Designing an antibody Fv against a Brumimicrobium salinarum sorting domain

How can an antibody complement a surface where acidic, basic and nonpolar side chains sit close together? That is the problem posed by the strands and loops of this site on the secretion system C-terminal sorting domain-containing protein from Brumimicrobium salinarum. Every structure and binding outcome here is computed, and none is measured.

Target sequence: MYPNPTNGNVAVNISLNEEVNGQLYITDMNGRVLKTAFDNQILRAGDSRHQLATESLSKGIYLVHLIVGGERHVKRLVKQ

Starting Fv: VH: QVQLQQSGPELVRPGASVKMSCKASGYTFTSYAMHWVKQRPGQALEWIGMIIPDEIEATLNQKFRGKATLNVDKSSNTAYMQLSSLTSEDSAVYYCARESYGFDYWGQGTTLTVSS VL: DIQMTQSPASLSASVGETVTITCRASENVLELLTWYQQKQGKSPQLLVYNANKLREGVPSRFSGSGSGTQFSLKINSLQPEDFGGYFCQHSRYYPFTFGGGTKLEVK

Folding the sequences together gives this model.
Amino acid sequence: MYPNPTNGNVAVNISLNEEVNGQLYITDMNGRVLKTAFDNQILRAGDSRHQLATESLSKGIYLVHLIVGGERHVKRLVKQ
Amino acid sequence: QVQLQQSGPELVRPGASVKMSCKASGYTFTSYAMHWVKQRPGQALEWIGMIIPDEIEATLNQKFRGKATLNVDKSSNTAYMQLSSLTSEDSAVYYCARESYGFDYWGQGTTLTVSS
Amino acid sequence: DIQMTQSPASLSASVGETVTITCRASENVLELLTWYQQKQGKSPQLLVYNANKLREGVPSRFSGSGSGTQFSLKINSLQPEDFGGYFCQHSRYYPFTFGGGTKLEVK
């Protein structure tokens, strides 16, 4: 996930061995959903790159949630 | 072998604080979020919150804000939860659990008894 | 918060019978629903994730189904070791919430 810290769009790179359903969204530190990049989308095997728009987010710390095949990956995102 | 070893039972007075631990072994501690769950008899389990060990960032259920504080020590592969201002409503079994595809490994539970 | 309503709260059955436990979510949780078994005095154990995927090592007599707001756990041909507690959990958005549980008892 880059750039992080960011003042704009963030790229999330995903590598998959098989086709799965996926979700990608941003929450605040309280768990409130602020942005959804995709929800219940079929992601193909191989490499893919997905953009997260952060321009509307105020300066602060956020969580990026990627769920692929039911497996959750959570990363900190710093908006400057 | 993935194991989550929790600290032993606690008997405390109302108004006190308690800190319980969850030591992880058998996997890369910083690769998985750690969650905490409360279980009282006759009630549904309650999700307390989670912490990202690599970045030491925590999210709490609003119900537990001001009650619970989550921390980790990466050098010892240990997650911690502190509960403050204890009341009888805090008497429960508390679990740590690792998340990957659901909560795939759970600690054995720490029993907290708050009695006057 | 998404509420999980689980039924029945208790269920009596004999070895060899087939039982079904259901969970309803108050909002769409997609397929992000997990089933756990919990024996008296023990930690929960994950049975089914992503609504219908069996965890490695779980007997094939267990099956999960459903999506969205309606989910079921089916146990075919009950064995003595299957008696105990069962509950569901959604994991779409925080807070995660759990069903109220089902106590499966031998008749």
């Amino acid at each position: 996930m880059y750039p992080n810290p960011t003042n704009g769009n963030v790229a999330v790179n995903i590598s998959l061995n098989e086709e799965v359903n996926g979700q990608l969204y941003i929450t605040d530190m309280n768990g409130r959903v602020l942005k959804t990049a995709f929800d219940n989308q079929i992601l193909r095997a191989g490499d893919s790159r997905h953009q997260l728009a952060t321009e509307s987010l105020s300066k602060g710390i956020y969580l990026v949630h990627l769920i692929v095949g039911g497996e959750r990956h959570v990363k900190r995102l710093v908006k400057q | 072998q993935v194991q989550l070893q929790q600290s032993g039972p606690e008997l405390v007075r109302p108004g006190a604080s308690v800190k319980m631990s969850c030591k992880a072994s058998g996997y890369t501690f910083t690769s998985y979020a750690m969650h905490w769950v409360k279980q009282r008899p006759g009630q549904a389990l309650e999700w307390i919150g989670m912490i990202i060990p690599d970045e030491i960032e925590a999210t709490l259920n609003q119900k537990f804000r001001g009650k619970a504080t989550l921390n980790v020590d990466k050098s010892s592969n240990t997650a911690y939860m502190q509960l403050s201002s204890l009341t009888s409503e805090d008497s429960a079994v508390y679990y740590c659990a690792r998340e990957s595809y659901g909560f795939d490994y759970w600690g054995q539970g720490t029993t907290l008894t708050v009695s006057s | 918060d998404i509420q999980m309503t689980q039924s029945p709260a208790s269920l009596s059955a004999s070895v060899g019978e087939t039982v079904t436990i259901t969970c309803r979510a108050s909002e769409n949780v997609l397929e992000l629903l997990t089933w756990y078994q919990q024996k008296q005095g023990k930690s929960p154990q994950l049975l089914v994730y992503n609504a219908n995927k069996l965890r490695e090592g779980v007997p094939s007599r267990f099956s999960g189904s459903g999506s969205g707001t309606q989910f079921s756990l089916k146990i075919n041909s009950l064995q003595p070791e299957d008696f105990g507690g069962y509950f569901c959990q959604h994991s779409r958005y925080y807070p995660f919430t759990f069903g109220g549980g089902t106590k499966l008892e031998v008749k």

Antibody residues are marked HC (heavy chain) or LC (light chain) and numbered sequentially along each chain; unmarked residues belong to the target. Each design is built from, and compared with, the best so far, called the reference. Substitutions come in pairs, so their separate effects usually remain uncertain.

What happens with HC p.Glu55Trp in CDR-H2 and LC p.Arg92Val in CDR-L3?

Result: Predicted affinity falls, and the reference stays. HC Glu55 lies against Arg76, while LC Arg92 forms a salt bridge with Asp39 and uses its backbone to hydrogen-bond to Tyr25 and Arg72. The new design cannot be placed reliably, perhaps because both substitutions remove a charge that complements the target.

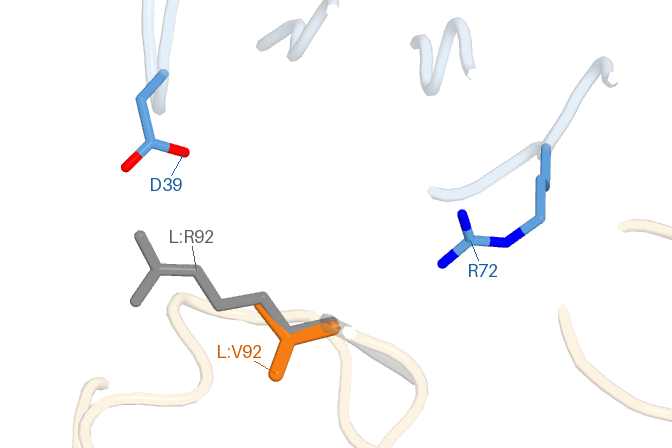
LC p.Arg92Val near Asp39 and Arg72, overlaid on the earlier pose, with the old side chain gray, the new one orange and target residues blue. Here and below, any dashes link polar atoms that lie close in one sampled model; the text counts only contacts that most of the models share.

How does the Fv respond to LC p.Tyr49Gly in the framework and LC p.Tyr93Phe in CDR-L3?

Result: The pair is expected to hurt badly and is dropped. LC Tyr49 only grazes Gly69, and LC Tyr93 rests on Tyr25 and Val33. With one ring and the other's hydroxyl gone, no dependable complex emerges. The old contacts do little to explain so large a loss.

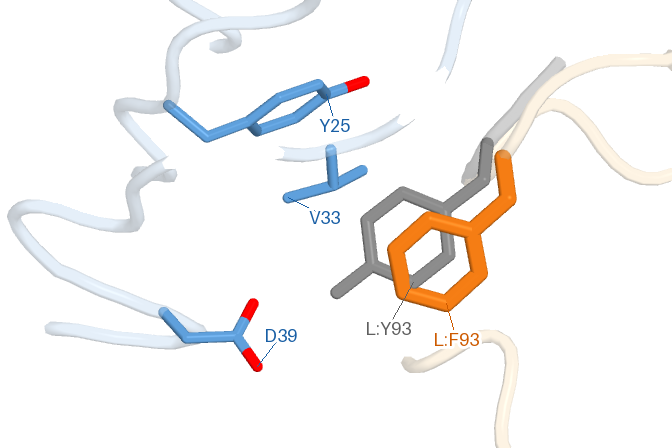
LC p.Tyr93Phe near Tyr25, Val33 and Asp39, overlaid on the earlier pose.

What follows from HC p.Asp54Ser in CDR-H2 with LC p.Phe96Ser in CDR-L3?

Result: The modelled interface deteriorates sharply, so neither is kept. HC Asp54 lightly brushes Lys75, and LC Phe96 lies against Arg72. The new binding position is uncertain. Serine may offer arginine too little surface in place of an aromatic ring.

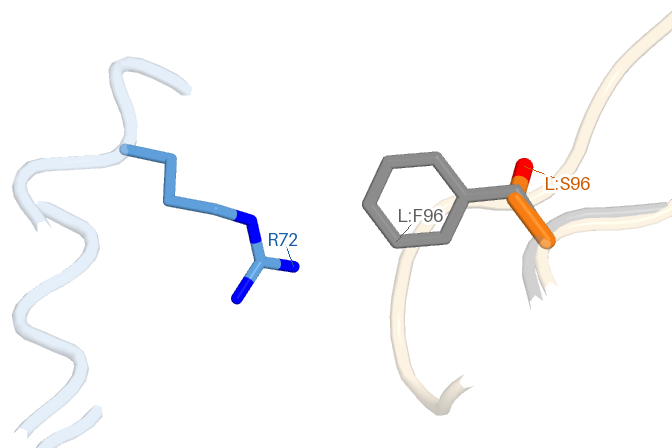
LC p.Phe96Ser near Arg72, overlaid on the earlier pose.

What is the effect of HC p.Glu55Asp together with HC p.Ser100Arg in CDR-H3?

Result: Predicted affinity rises greatly, and this design becomes the reference. The shorter HC Asp55 turns simple contact with Arg76 into a salt bridge. HC Arg100 keeps serine's backbone hydrogen bond with Arg72 and adds a salt bridge to Glu71. Better charge pairing plausibly outweighs the loss of the bond between LC Arg92 and Arg72.

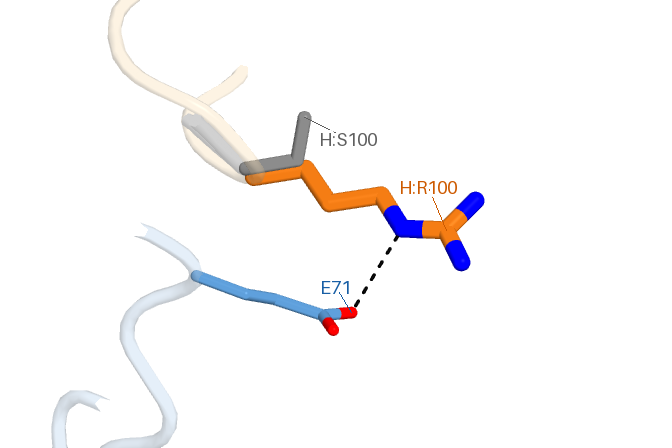
HC p.Ser100Arg beside Glu71.

How do LC p.Tyr49Phe and, in CDR-L3, LC p.Ser91Trp fare?

Result: They are expected to hurt severely, and the reference stands. LC Tyr49 skims Gly69, while the backbone of LC Ser91 hydrogen-bonds to Arg72. No reliable arrangement remains, possibly because tryptophan crowds that close approach.

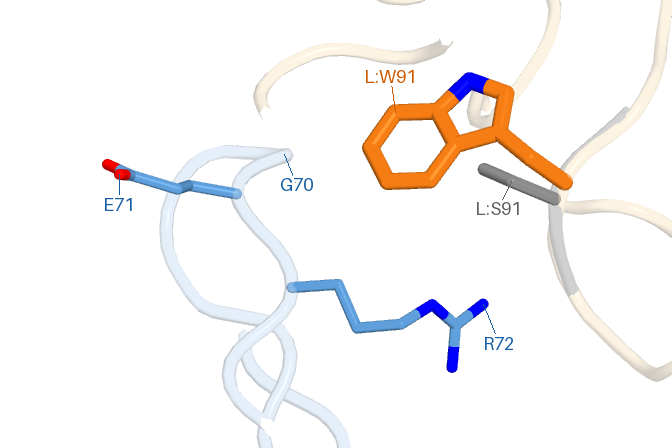
LC p.Ser91Trp near Gly70, Glu71 and Arg72.

What comes of HC p.Ile52Phe in CDR-H2 and LC p.Leu30Tyr in CDR-L1?

Result: Predicted affinity falls steeply, and both are discarded. HC Ile52 meets the nonpolar Val74, and LC Leu30 sits against Gln23, Asp39 and Asn40. The larger rings may not fit, since the complex can no longer be modelled convincingly.

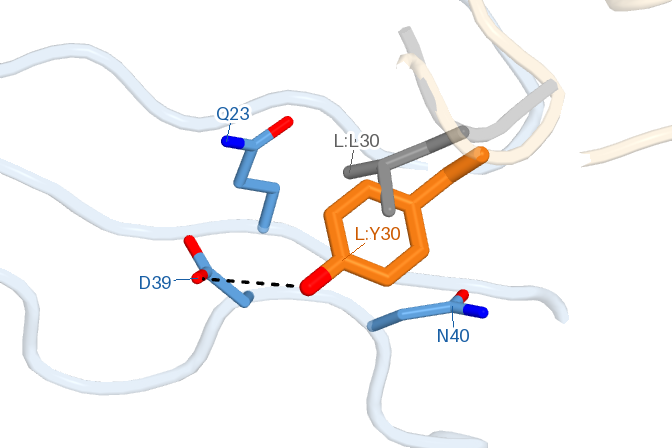
LC p.Leu30Tyr near Gln23, Asp39 and Asn40.

What do LC p.Glu31Lys and LC p.Leu32Phe do in CDR-L1?

Result: The modelled interface deteriorates greatly, leaving the reference in place. LC Glu31 hydrogen-bonds to Asn21 and Gln23, whereas lysine finds no lasting partner. LC Phe32 keeps leucine's contact with Gln23 and adds Ile67, but LC Leu30 loses Gln23. The loop may seat less well, and gains elsewhere, including a salt bridge from HC Asp54 to Lys75, do not compensate.

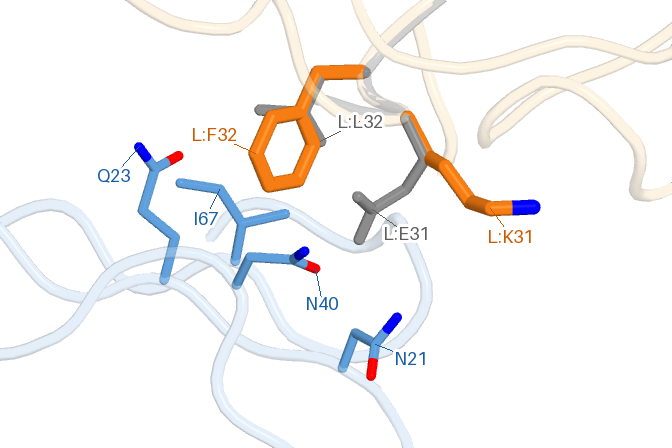
LC p.Leu32Phe and LC p.Glu31Lys near Asn21, Gln23, Asn40 and Ile67.

How does LC p.Glu31Asp perform alongside LC p.Phe96Leu?

Result: A large fall in predicted affinity rules out this pair. LC Asp31 gives up glutamate's hydrogen bonds and only brushes Asn21. LC Leu96 loses phenylalanine's contact with Arg72, suggesting that the flat ring suits arginine better.

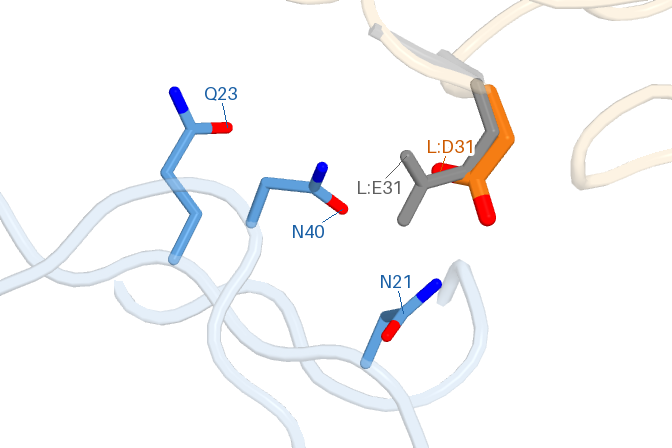
LC p.Glu31Asp near Asn21, Gln23 and Asn40.

What happens in CDR-H2 with HC p.Ile52Tyr and HC p.Thr59Glu?

Result: These are expected to hurt greatly and are left behind. HC Ile52 contacts Val74, while HC Thr59 hydrogen-bonds to the Met29 backbone and touches Asn30. The new design has no trustworthy placement. Tyrosine may be too bulky, and glutamate lacks threonine's hydroxyl donor.

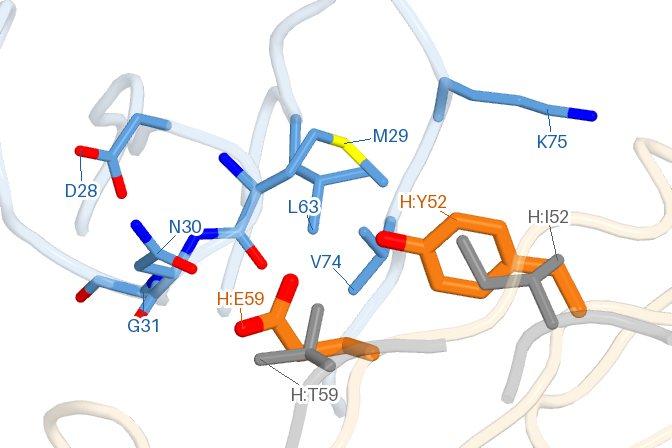
HC p.Thr59Glu and HC p.Ile52Tyr near Met29, Asn30, Leu63, Val74 and Lys75.

How do HC p.Ala33Pro in CDR-H1 and LC p.Glu31Pro affect the complex?

Result: The modelled interface improves, and both enter the reference. HC Pro33 reaches Val74, which alanine does not consistently touch. LC Pro31 trades glutamate's hydrogen bonds for glancing contact with Asn21, Gln23 and Asn40, so those bonds are not indispensable. HC Met50 also meets Val74, and HC Asp54 and HC Asp55 form salt bridges with Lys75. Proline's rigidity may help position the loops.

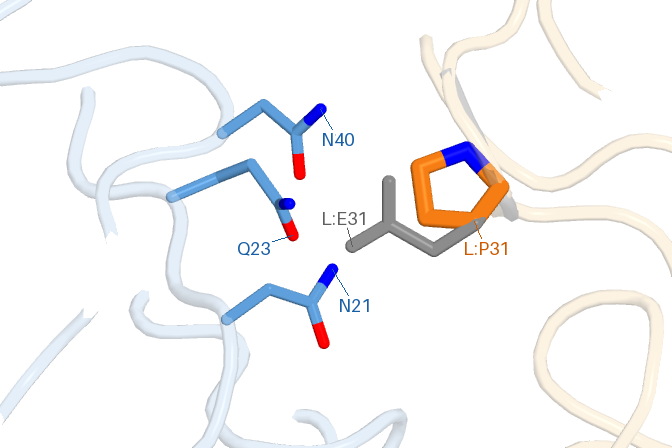
LC p.Glu31Pro near Asn21, Gln23 and Asn40.

What follows from HC p.Arg100His and HC p.Tyr101Phe in CDR-H3?

Result: Predicted affinity falls sharply, and the reference is unchanged. HC Arg100 forms a salt bridge with Glu71, and HC Tyr101 hydrogen-bonds to the same residue. Histidine is shorter and mostly neutral, and phenylalanine has no hydroxyl, which may explain why no dependable complex appears.

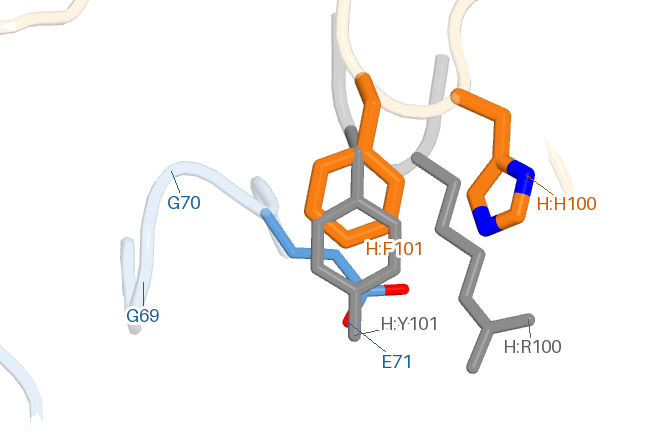
HC p.Tyr101Phe and HC p.Arg100His near Gly69, Gly70 and Glu71.

What is the effect of LC p.Tyr93Arg with LC p.Phe96Leu?

Result: The pair is expected to hurt and is set aside. LC Tyr93 covers Tyr25 and Val33, but arginine merely grazes Val33. LC Leu96 again fails to hold Arg72, and HC Asp55 loses its salt bridge to Lys75. Both target patches appear to prefer aromatic partners.

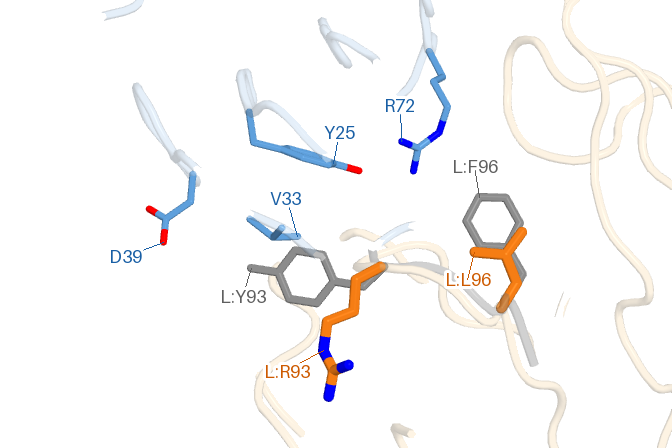
LC p.Tyr93Arg and LC p.Phe96Leu near Tyr25, Val33, Asp39 and Arg72.

How do LC p.Leu32Ile and LC p.Ser91Asp fare?

Result: The modelled interface deteriorates markedly, so neither carries forward. LC Ile32 touches Gln23 and Ile67 more loosely than leucine, perhaps because it branches nearer the backbone. LC Asp91 retains the backbone hydrogen bond to Arg72 but gains no salt bridge. Some HC contacts with Val74 and Lys75 also disappear.

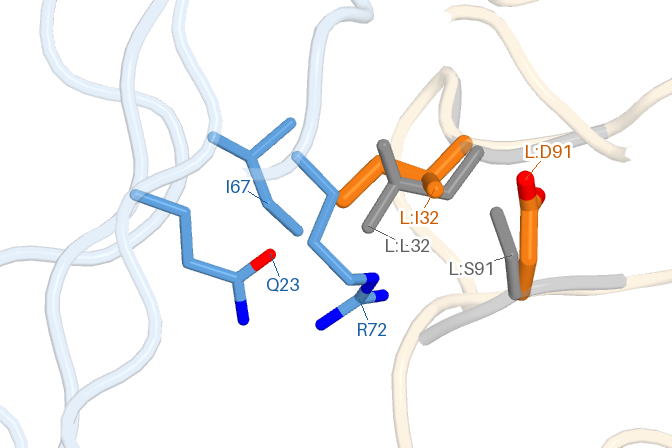
LC p.Leu32Ile and LC p.Ser91Asp near Gln23, Ile67 and Arg72.

What comes of HC p.Asp55Ile and HC p.Arg100Lys?

Result: Predicted affinity falls, and the reference holds. HC Ile55 still touches Arg76 but loses aspartate's hydrogen bond to its backbone and the salt bridge to Lys75. HC Lys100 touches Glu71 without arginine's salt bridge or backhone bond to Arg72. Positive charge alone seems insufficient here; arginine's reach and shape may matter.

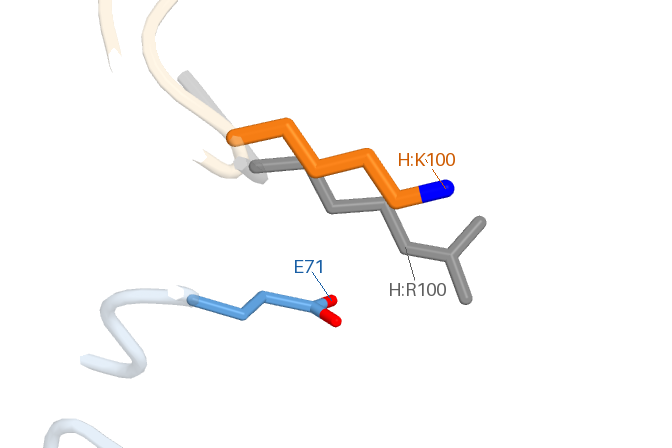
HC p.Arg100Lys beside Glu71.

How does the Fv respond to HC p.Thr59Ser and LC p.Leu30Ala?

Result: Together they are expected to help, giving a new reference. HC Ser59 preserves the hydrogen bond to the Met29 backbone but gives up contact with Asn30. LC Ala30 loses leucine's contact with Gln23 and only skims Asn40, while LC Pro31 settles against Asn40. Smaller side chains may ease the fit, though the contacts do not clearly explain the gain.

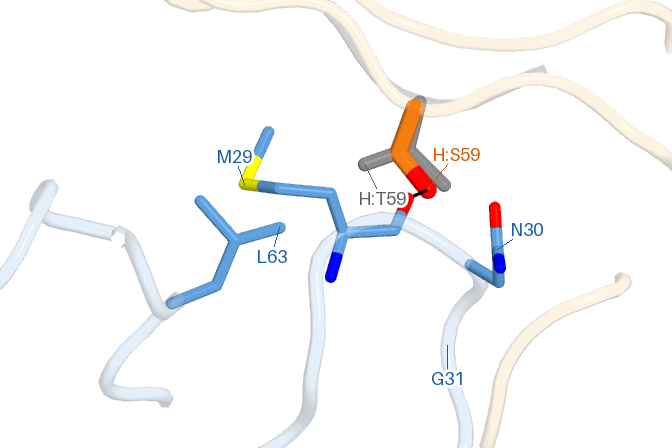
HC p.Thr59Ser near Met29, Asn30, Gly31 and Leu63.

What happens with HC p.Arg100Trp and LC p.Arg92Tyr?

Result: Predicted affinity falls greatly, and both are dropped. The arginines form salt bridges with Glu71 and Asp39, respectively. Neutral rings cannot supply that pairing, a likely reason the design has no reliable placement.

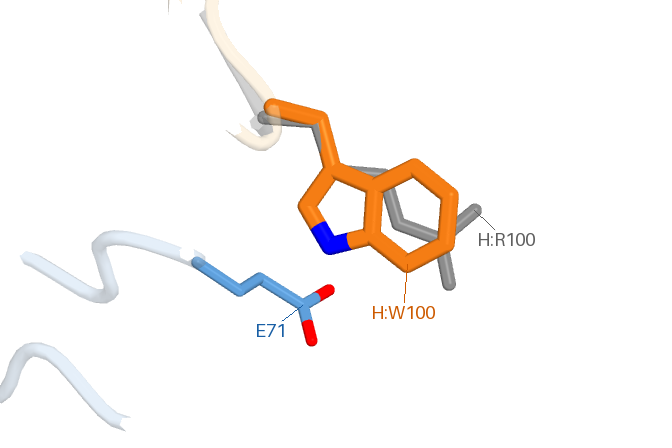
HC p.Arg100Trp near Glu71, overlaid on the earlier pose.

The best design overall carries HC p.Ala33Pro, HC p.Glu55Asp, HC p.Thr59Ser, HC p.Ser100Arg, LC p.Leu30Ala and LC p.Glu31Pro. Its interface is modelled with confidence, and its predicted affinity is far above that of the starting Fv.

Final Fv: VH: QVQLQQSGPELVRPGASVKMSCKASGYTFTSYPMHWVKQRPGQALEWIGMIIPDDIEASLNQKFRGKATLNVDKSSNTAYMQLSSLTSEDSAVYYCARERYGFDYWGQGTTLTVSS VL: DIQMTQSPASLSASVGETVTITCRASENVAPLLTWYQQKQGKSPQLLVYNANKLREGVPSRFSGSGSGTQFSLKINSLQPEDFGGYFCQHSRYYPFTFGGGTKLEVK

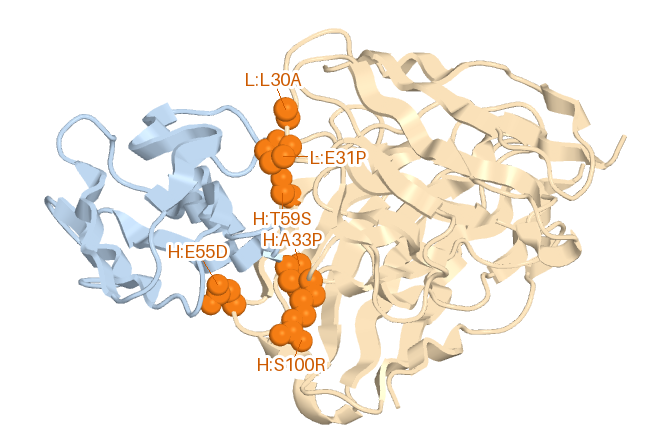
The final complex, with the target pale blue, the Fv pale orange and side chains that differ from the start as orange spheres.

The predictions favor matched charges along the strand from Glu71 to Arg76. HC Arg100 and HC Tyr101 engage Glu71, HC Glu99 pairs with Arg72, and acidic HC Asp54, HC Asp55 and HC Glu57 meet Lys75 and Arg76. Elsewhere, LC Arg92 pairs with Asp39.

They also favor aromatic LC Phe96 against Arg72 and LC Tyr93 against Tyr25 and Val33, with aliphatic HC Ile52 at Val74 and LC Leu32 at Gln23. A small hydroxyl side chain at HC 59 suits the Met29 backbone, and the best design has compact residues at LC 30 and LC 31 and proline at HC 33. With the caution that each was tested in a pair, the changes to avoid are large rings at HC 52, LC 30 and LC 91, loss of the ring at LC 93 or LC 96, and replacement of arginine at HC 100 or LC 92.